Biochemist: Which surface of the target does this antibody Fv cover?

Structural biologist: The target is the molybdopterin synthase sulfur carrier subunit from Bursaphelenchus. The Fv covers a hydrophobic patch of beta strands, the neighboring helical and loop residues, and the C-terminal tail. All structures here, and all verdicts on whether binding rises, falls or holds, are computed rather than measured.

Biochemist: The target sequence is: MPVKVLLFGKAAELAGKKETFLEVHGEIRYETLLSNVFDSLPELNTIRENCVIAVDQKYGSTNEWFHIKDNTEIAIIPPLSGG

The starting design is: VH: EVQLVESGGGLIQPGGSLRLSCAASGLTLDDSIFSWVRQAPGKGLEWVSVIFNNTFALYADSVKGRFTISRDNSKNTLYLQMNSLRAEDTAVYYCARHENGFDSWGQGTLVTVSS VL: DIQMTQSPSSLSASVGDRVTITCQASQDIIYLLNWYQQKPGKAPKLLIYDADTLQTGVPSRFSGSGSGTDFTFTISSLQPEDIATYYCQQNKYFPLTFGQGTRLEIK

The predicted pose of the binder on its target:
């Protein structure tokens, strides 16, 4: 099943929606998850370097591993300093 | 003009609970992003929590599992439920809006956790 | 967590002086760095966001610069009302973190 992706701020504006769904499952590193998400949402590429990703409300860090399941929520969080 | 007014602070014993409120005016809460930021007496600023919508929030590790940020859009009010309070939670608690950084702040409400 | 180190921790300067405060991040935050002013008994006030962008209503004597890990905050000509503690804050990674503050006094 596709996994829910929540979009906030500028990410929601660029995508034209506040949520979407992506096919991402299993054990995955933060950097690989970041790449998969942004490759699937090319409209967000202009803010890619500024965004961070949270998984099930846990903010990620470089080299961290995540286990993505059907009920996992991924959040795209742009910088909180832009209007 | 955006205004944020905190209330609910006070003196509480360790292990106790308090709920802080932040009443907003001059905006609706719907799509705005809010944080709680605290400042221990004579110390610097510490981010506590942020809420993005009614179901998605992030927390500092020091409060995760004990504090819950929430909002009620019908009352235009942000909340911080604080459980299992500890002495190190003693601080002035500010609510703040995110547009360009923390661009609007309330006046703060003091929480003192002491025996 | 990203550590933010401000220098100096405190300083005294005369009215009209150029004041410089630095902030160093423990890892690259690109330009996502904000500066706040806090006067005694008051909430912080945003002065500068995204390293160098002046918040609306903030006097032009305040400025910021830098990127990556090294950032600078400048008051071009110190005024009496600028007595405050100044904080930098990185805005790229959670948890959001602040510098320890720089207390600025006149004289």
């Amino acid at each position: 099943m596709p996994v829910k992706v929540l979009l906030f701020g500028k990410a929601a504006e660029l995508a034209g929606k506040k949520e979407t769904f992506l096919e991402v499952h299993g054990e995955i590193r933060y950097e690989t998850l970041l790449s998969n998400v942004f490759d699937s949402l090319p409209e967000l590429n202009t803010i890619r370097e500024n965004c961070v990703i949270a998984v099930d409300q846990k903010y990620g860090s470089t080299n961290e591993w995540f286990h993505i399941k059907d009920n996992t929520e991924i959040a795209i969080i742009p910088p909180l300093s832009g209007g | 003009e955006v205004q944020l007014v905190e209330s609910g602070g006070g003196l509480i014993q360790p292990g106790g609970s308090l709920r802080l409120s932040c009443a907003a005016s001059g905006l609706t809460l719907d799509d705005s992003i809010f944080s709680w930021v605290r400042q221990a007496p004579g110390k610097g600023l510490e981010w506590v929590s942020v809420i993005f919508n009614n179901t998605f929030a992030l927390y500092a590790d020091s409060v995760k599992g004990r504090f819950t940020i929430s909002r009620d859009n019908s009352k235009n009010t942000l909340y911080l439920q604080m459980n299992s309070l500890r002495a190190e939670d003693t601080a002035v608690y500010y609510c703040a809006r995110h547009e360009n950084g923390f661009d609007s702040w309330g006046q703060g409400t003091l929480v003192t956790v002491s025996s | 967590d990203i550590q933010m180190t401000q220098s100096p921790s405190s300083l005294s300067a005369s009215v009209g002086d150029r004041v410089t405060i630095t902030c160093q991040a423990s890892q690259d935050i690109i330009y996502l760095l904000n500066w706040y002013q806090q006067k005694p008994g008051k909430a912080p006030k945003l002065l500068i966001y995204d390293a160098d962008t002046l918040q609306t209503g903030v006097p032009s004597r305040f400025s910021g610069s830098g990127s990556g890990t090294d950032f600078t905050f400048t008051i071009s000509s110190l005024q009496p009302e600028d007595i405050a503690t100044y904080y930098c804050q990185q805005n790229k990674y959670f948890p959001l973190t602040f510098g320890q503050g720089t207390r600025l006094e006149i004289k």

How do we refer to residues?

Structural biologist: Numbering is sequential along each chain. H: and L: mark the antibody's heavy and light chains, and residues without a prefix belong to the target. Each step is compared with the working design, the best so far.

Biochemist: What happens with H:F52Y and H:N100D?

Structural biologist: Predicted affinity decreases. In CDR-H2, H:Phe52 rests against Phe8, Ile77 and Leu80. Tyrosine keeps the first two but loses Leu80, as does L:Phe94. Position H:100, in CDR-H3, only grazes the tail with either side chain. Neither mutation can be blamed alone, and both are dropped.

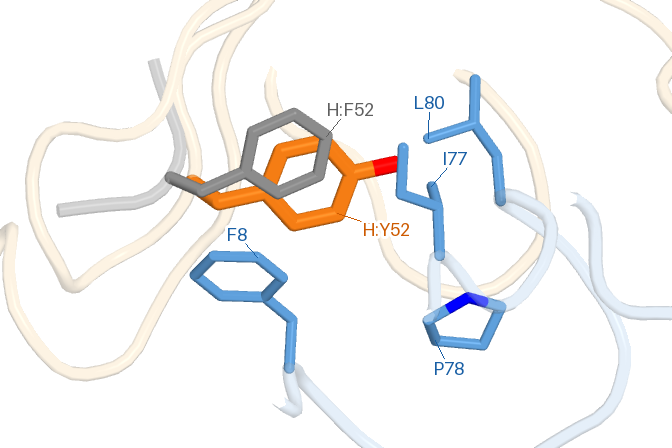
H:F52Y near Phe8, Ile77 and Leu80, with the old side chain gray, the new one orange and target residues blue. Each close-up shows one of several predicted models, with close polar atoms joined by dashes; a bond that most other predictions lack is treated as absent in the text.

Biochemist: And H:F52Y paired with L:N91H?

Structural biologist: That is predicted to be neutral, so the starting design stays. H:Tyr52 again misses Leu80, and H:Ile33 and L:Phe94 lose it too. In CDR-L3, however, L:His91 replaces a hydrogen bond to Ser81 with one to the Leu80 backbone and packs against Pro79 and Leu80, which may compensate.

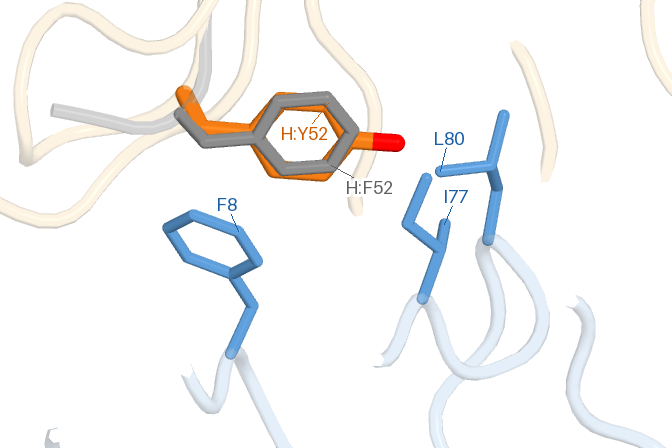
H:F52Y with Phe8, Ile77 and Leu80.

Biochemist: How do H:F52I and H:H98E fare?

Structural biologist: They are predicted to be severely damaging, and no reliable complex emerges. Both original residues touch Leu80, H:His98 from CDR-H3. A shorter branched side chain and a new charge could each disturb that greasy contact.

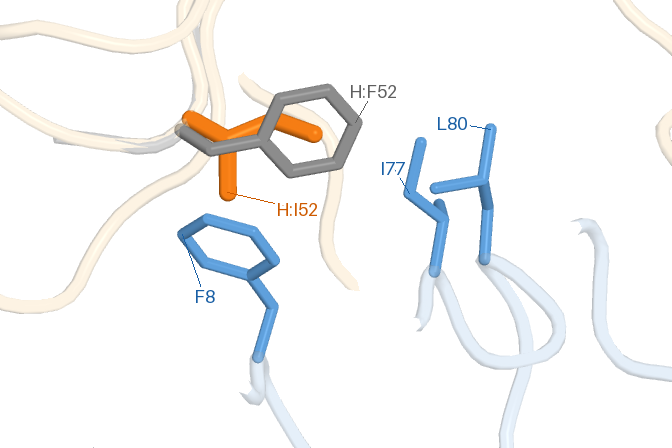
H:F52I beside Phe8, Ile77 and Leu80.

Biochemist: What about H:A57L with L:D50H?

Structural biologist: The variant scores far below the working design, again with uncertain docking. Originally, the H:Ala57 backbone in CDR-H2 hydrogen-bonds to Gln57, and L:Asp50 in CDR-L2 bonds to Ser81. Added bulk or the lost carboxylate might be responsible.

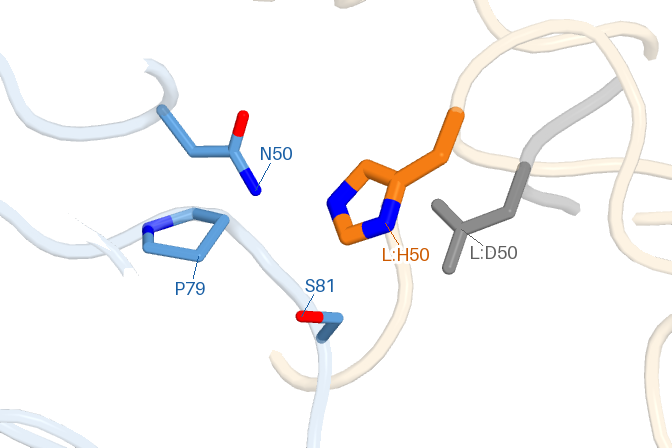
L:D50H with Asn50, Pro79 and Ser81.

Biochemist: Suppose we combine H:H98Y, L:I30F and L:N91S?

Structural biologist: The combination is predicted to be deleterious. H:Tyr98 and L:Ser91 both hydrogen-bond to the Leu80 backbone, and H:Asn53 gains Phe8. But the bond from L:91 to Ser81 goes, and L:Phe30 only brushes Asn50, where isoleucine packed. H:Ile33 and H:Phe52 lose Leu80, and L:Tyr93 loses Val52. The new bonds apparently do not repay the lost packing.

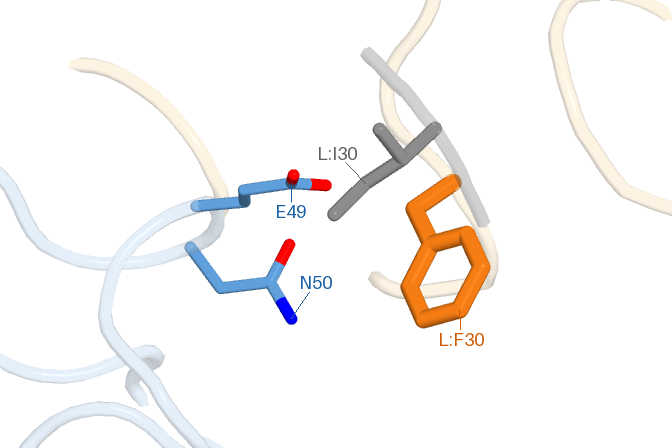
L:I30F next to Glu49 and Asn50.

Biochemist: What does L:I30R do alone?

Structural biologist: Predicted affinity increases, and this becomes the working design. This CDR-L1 position faces a polar helical stretch. Where isoleucine simply leaned on Asn50, arginine hydrogen-bonds to it and packs against Glu49. A long, positive side chain plausibly suits that acidic neighbor.

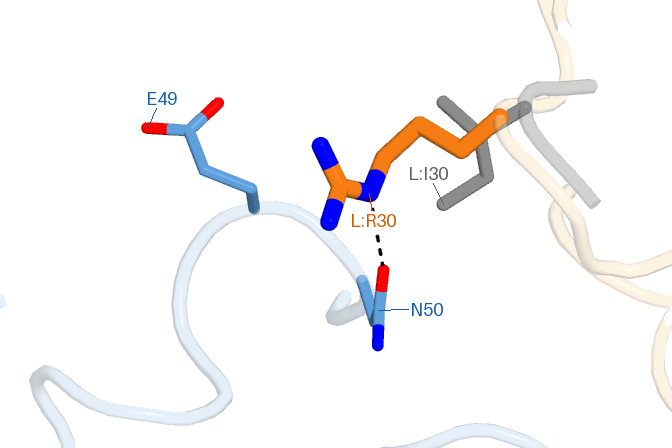
L:I30R with Glu49 and Asn50.

Biochemist: On that background, what about H:F56L?

Structural biologist: Predicted affinity decreases sharply. From CDR-H2, H:Phe56 spans Leu6, Phe8, Gln57 and Ala75. Leucine loses Leu6 and Ala75 while picking up Ile77. H:Asn53 gains Phe8, but the H:Ala57 bond to Gln57 and the contact between framework H:Trp47 and Tyr59 disappear. Hydrophobicity alone seems insufficient without the ring's breadth.

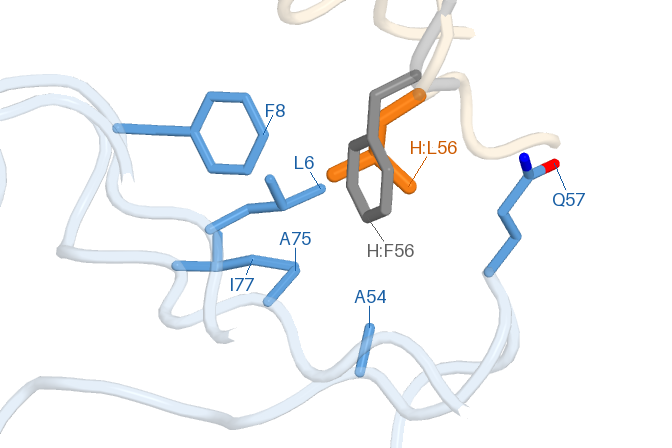
H:F56L among Leu6, Phe8, Gln57, Ala75 and Ile77.

Biochemist: And H:F56S?

Structural biologist: It is predicted to be highly damaging, with no dependable placement of the Fv. Small, polar serine presumably leaves bare the strand surface that phenylalanine covers.

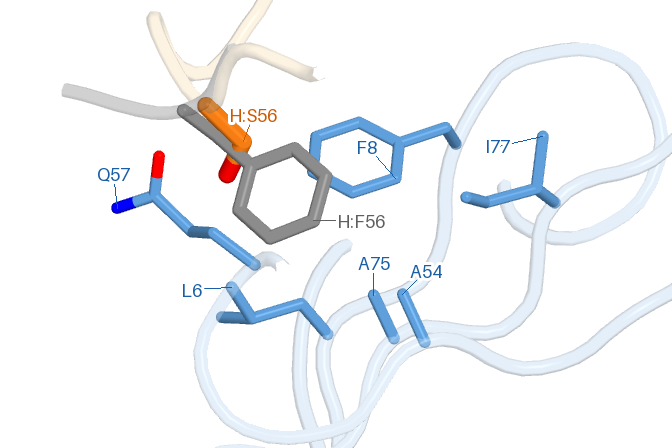
H:F56S laid onto the earlier design's pose, with Leu6, Phe8, Gln57 and Ala75.

Biochemist: What comes of H:E99V and L:Y93N?

Structural biologist: The pair scores far below the working design, and the binding mode is unresolved. H:Glu99 in CDR-H3 had skimmed the tail from Leu80 to Gly83, while L:Tyr93 in CDR-L3 packed against Val52. Losing that ring could matter, as could altering the heavy-chain loop.

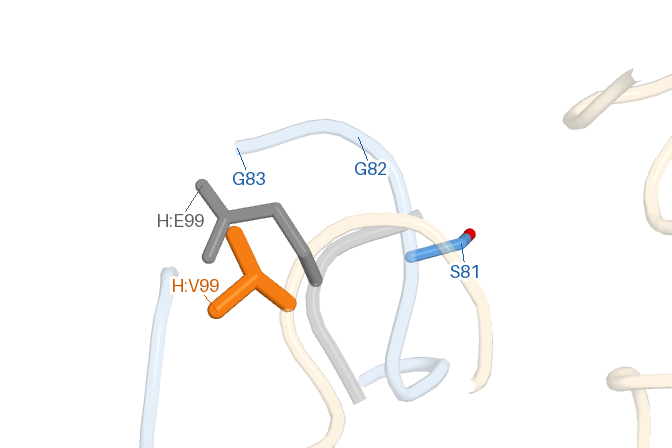
H:E99V near Ser81, Gly82 and Gly83.

Biochemist: How does L:R30Q compare?

Structural biologist: It is predicted to be strongly deleterious. Glutamine hydrogen-bonds to both Glu49 and Asn50, but lacks arginine's packing against Glu49. H:Phe52 also loses Leu80, H:Ala57 its bond to Gln57, and L:Lys92 its bond to the Glu49 backbone. I infer that arginine's reach or charge matters beyond hydrogen bonding.

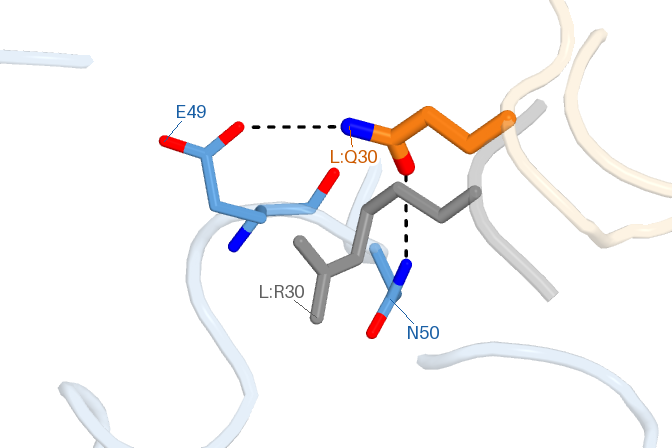
L:R30Q with Glu49 and Asn50.

Biochemist: What is the effect of H:S32D?

Structural biologist: It is predicted to be tolerated, without a gain, and is not kept. Neither side chain at this CDR-H1 position makes a lasting contact with the target, which fits the indifference.

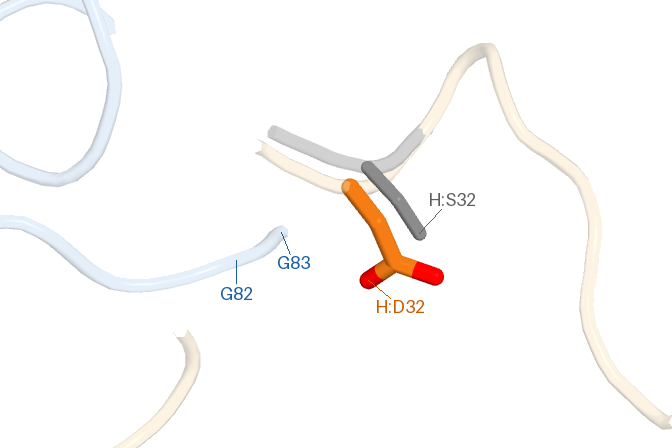
H:S32D with Gly82 and Gly83.

Biochemist: And H:I33V together with H:F56Y?

Structural biologist: They are predicted to be beneficial, and both join the working design. H:Tyr56 preserves the ring contacts with Leu6, Phe8, Gln57 and Ala75. In CDR-H1, H:Val33 lightly touches Leu80, where isoleucine no longer had a stable contact. The H:Ala57 bond to Gln57 is lost. These contacts do not explain the gain, and neither mutation can claim it alone.

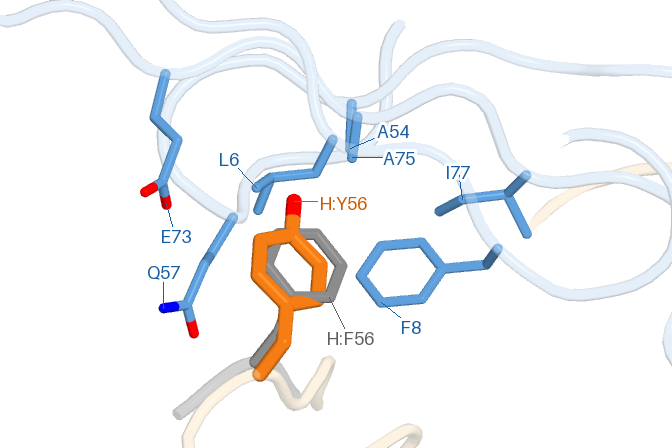
H:F56Y amid Leu6, Phe8, Gln57, Glu73 and Ala75.

Biochemist: What about H:Y56F, L:R30L and L:N91H?

Structural biologist: Predicted affinity decreases. H:Phe56 loses Gln57, L:Leu30 gives up Glu49 and the hydrogen bond to Asn50, and L:Leu32 loses Asn50. L:His91, like the asparagine here, only grazes the tail, although H:Asn100 gains a bond to the Gly82 backbone. The result fits a preference for L:Arg30 without isolating it.

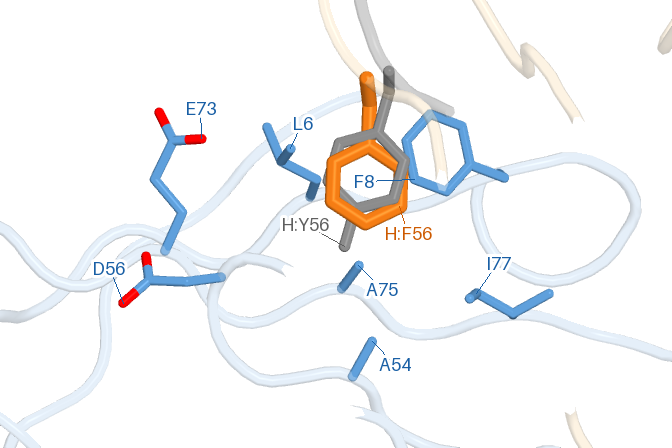
H:Y56F with Leu6, Phe8, Glu73 and Ala75.

Biochemist: What does H:H98L do?

Structural biologist: It is predicted to be very damaging. Leucine still packs against Leu80, H:Asn100 gains the Gly82 backbone bond, and L:Tyr93 reaches Ser61, while L:Phe94 loses Val52. That hardly explains so large a drop. Histidine's particular shape and polarity may help organize CDR-H3 against the tail.

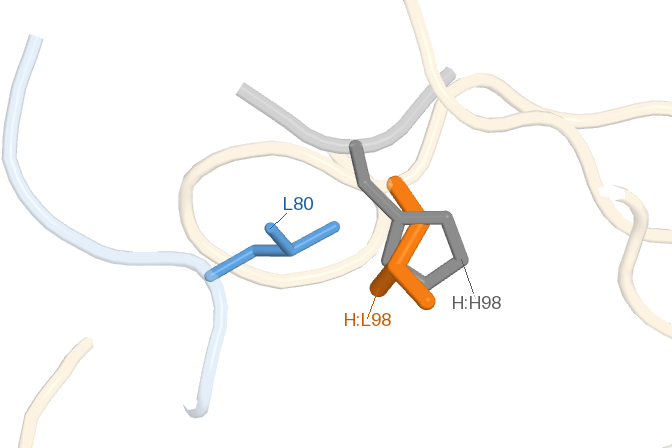
H:H98L beside Leu80.

Biochemist: How about H:F52M, H:N53S and H:F102L?

Structural biologist: The trio is predicted to be advantageous and is carried forward. H:Met52 retains Phe8, Ile77 and Leu80. H:Ser53, like asparagine, just brushes Phe8, and H:102 in CDR-H3 has no consistent target contact either way. Nearby, H:Val33 and H:Val50 now pack against Leu80, and H:Ala57 regains its bond to Gln57. Flexible methionine may let the loops settle closer, but the credit belongs to the set.

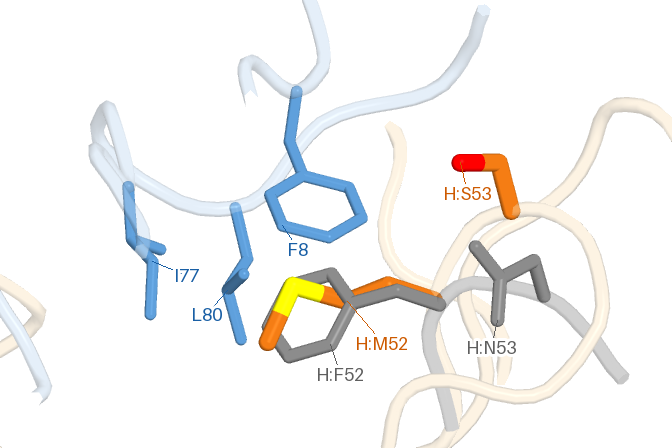
H:F52M and H:N53S with Phe8, Ile77 and Leu80.

Biochemist: What happens with H:L58F?

Structural biologist: It scores far below the working design. H:Leu58, in CDR-H2, lies against Gln57 and Tyr59, and phenylalanine adds Ala54 and Ile77. Yet H:Ala57 loses its bond to Gln57, L:Tyr93 loses Ser61, and L:Phe94 loses Val52. The larger ring probably displaces its neighbors.

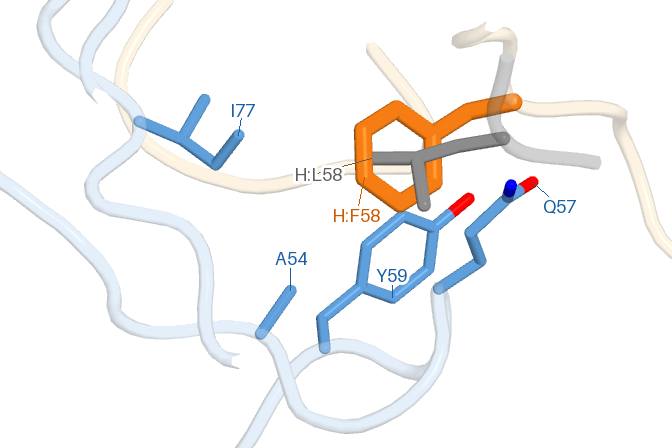
H:L58F among Ala54, Gln57, Tyr59 and Ile77.

Biochemist: And H:L58E with H:Y59I?

Structural biologist: Predicted affinity decreases steeply, and no trustworthy arrangement is found. Glutamate puts a charge where leucine packed, while isoleucine might disturb the H:Tyr59 backbone, which hydrogen-bonds to the target's Tyr59. Either could contribute, and neither is kept.

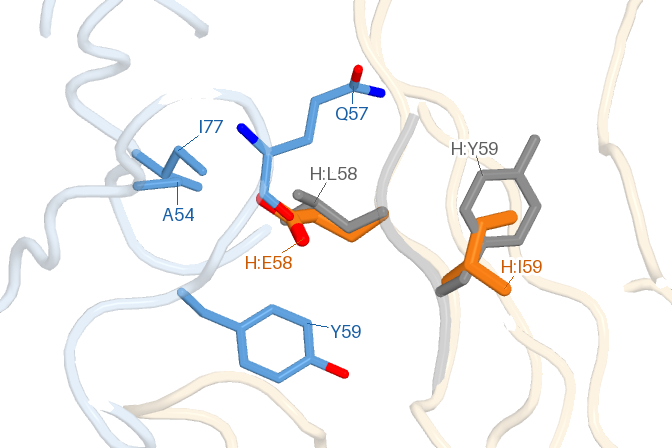
H:L58E and H:Y59I laid onto the earlier design's pose, with Ala54, Gln57, Tyr59 and Ile77.

Biochemist: Which design is best overall?

Structural biologist: The one carrying L:I30R, H:I33V, H:F56Y, H:F52M, H:N53S and H:F102L. It scores far above the start, with a confidently predicted interface.

Its sequence is: VH: EVQLVESGGGLIQPGGSLRLSCAASGLTLDDSVFSWVRQAPGKGLEWVSVIMSNTYALYADSVKGRFTISRDNSKNTLYLQMNSLRAEDTAVYYCARHENGLDSWGQGTLVTVSS VL: DIQMTQSPSSLSASVGDRVTITCQASQDIRYLLNWYQQKPGKAPKLLIYDADTLQTGVPSRFSGSGSGTDFTFTISSLQPEDIATYYCQQNKYFPLTFGQGTRLEIK

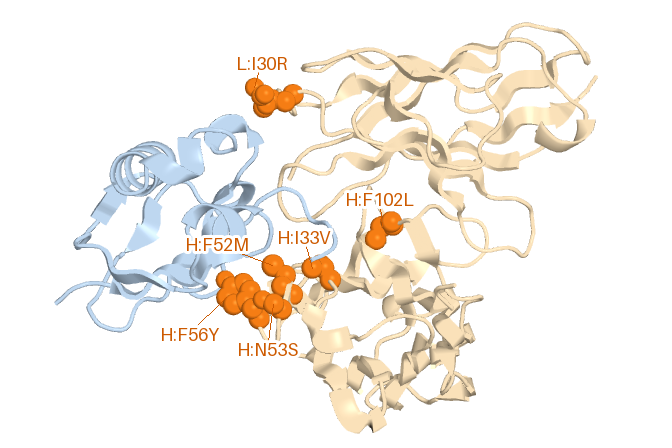
The whole final complex, with the target pale blue, the binder pale orange and side chains that differ from the start as orange spheres.

Biochemist: So what does this target want from a binder?

Structural biologist: The predictions favor broad hydrophobic cover with polar contacts around it. The strand patch at Leu6, Phe8 and Ala75 prefers an aromatic ring at H:56, tyrosine in the best design. Phe8, Ile77 and Leu80 accommodate methionine or phenylalanine at H:52, and Leu80 is further enclosed by H:Val33, H:Val50, H:His98 and L:Phe94. Gln57 and Tyr59 suit leucine at H:58, flanked by backbone hydrogen bonds from H:Ala57 and H:Tyr59. On the light-chain side, L:Tyr93 and L:Phe94 cover Val52, while Glu49 and Asn50 favor a long, positive arginine at L:30.

The predictions argue against leucine or serine at H:56, glutamine at L:30, leucine at H:98 and phenylalanine at H:58. Charges introduced at H:58 or H:98 are also suspect, though they appear only alongside other mutations. Above all, they disfavor gaining a local contact at the cost of the surrounding fit.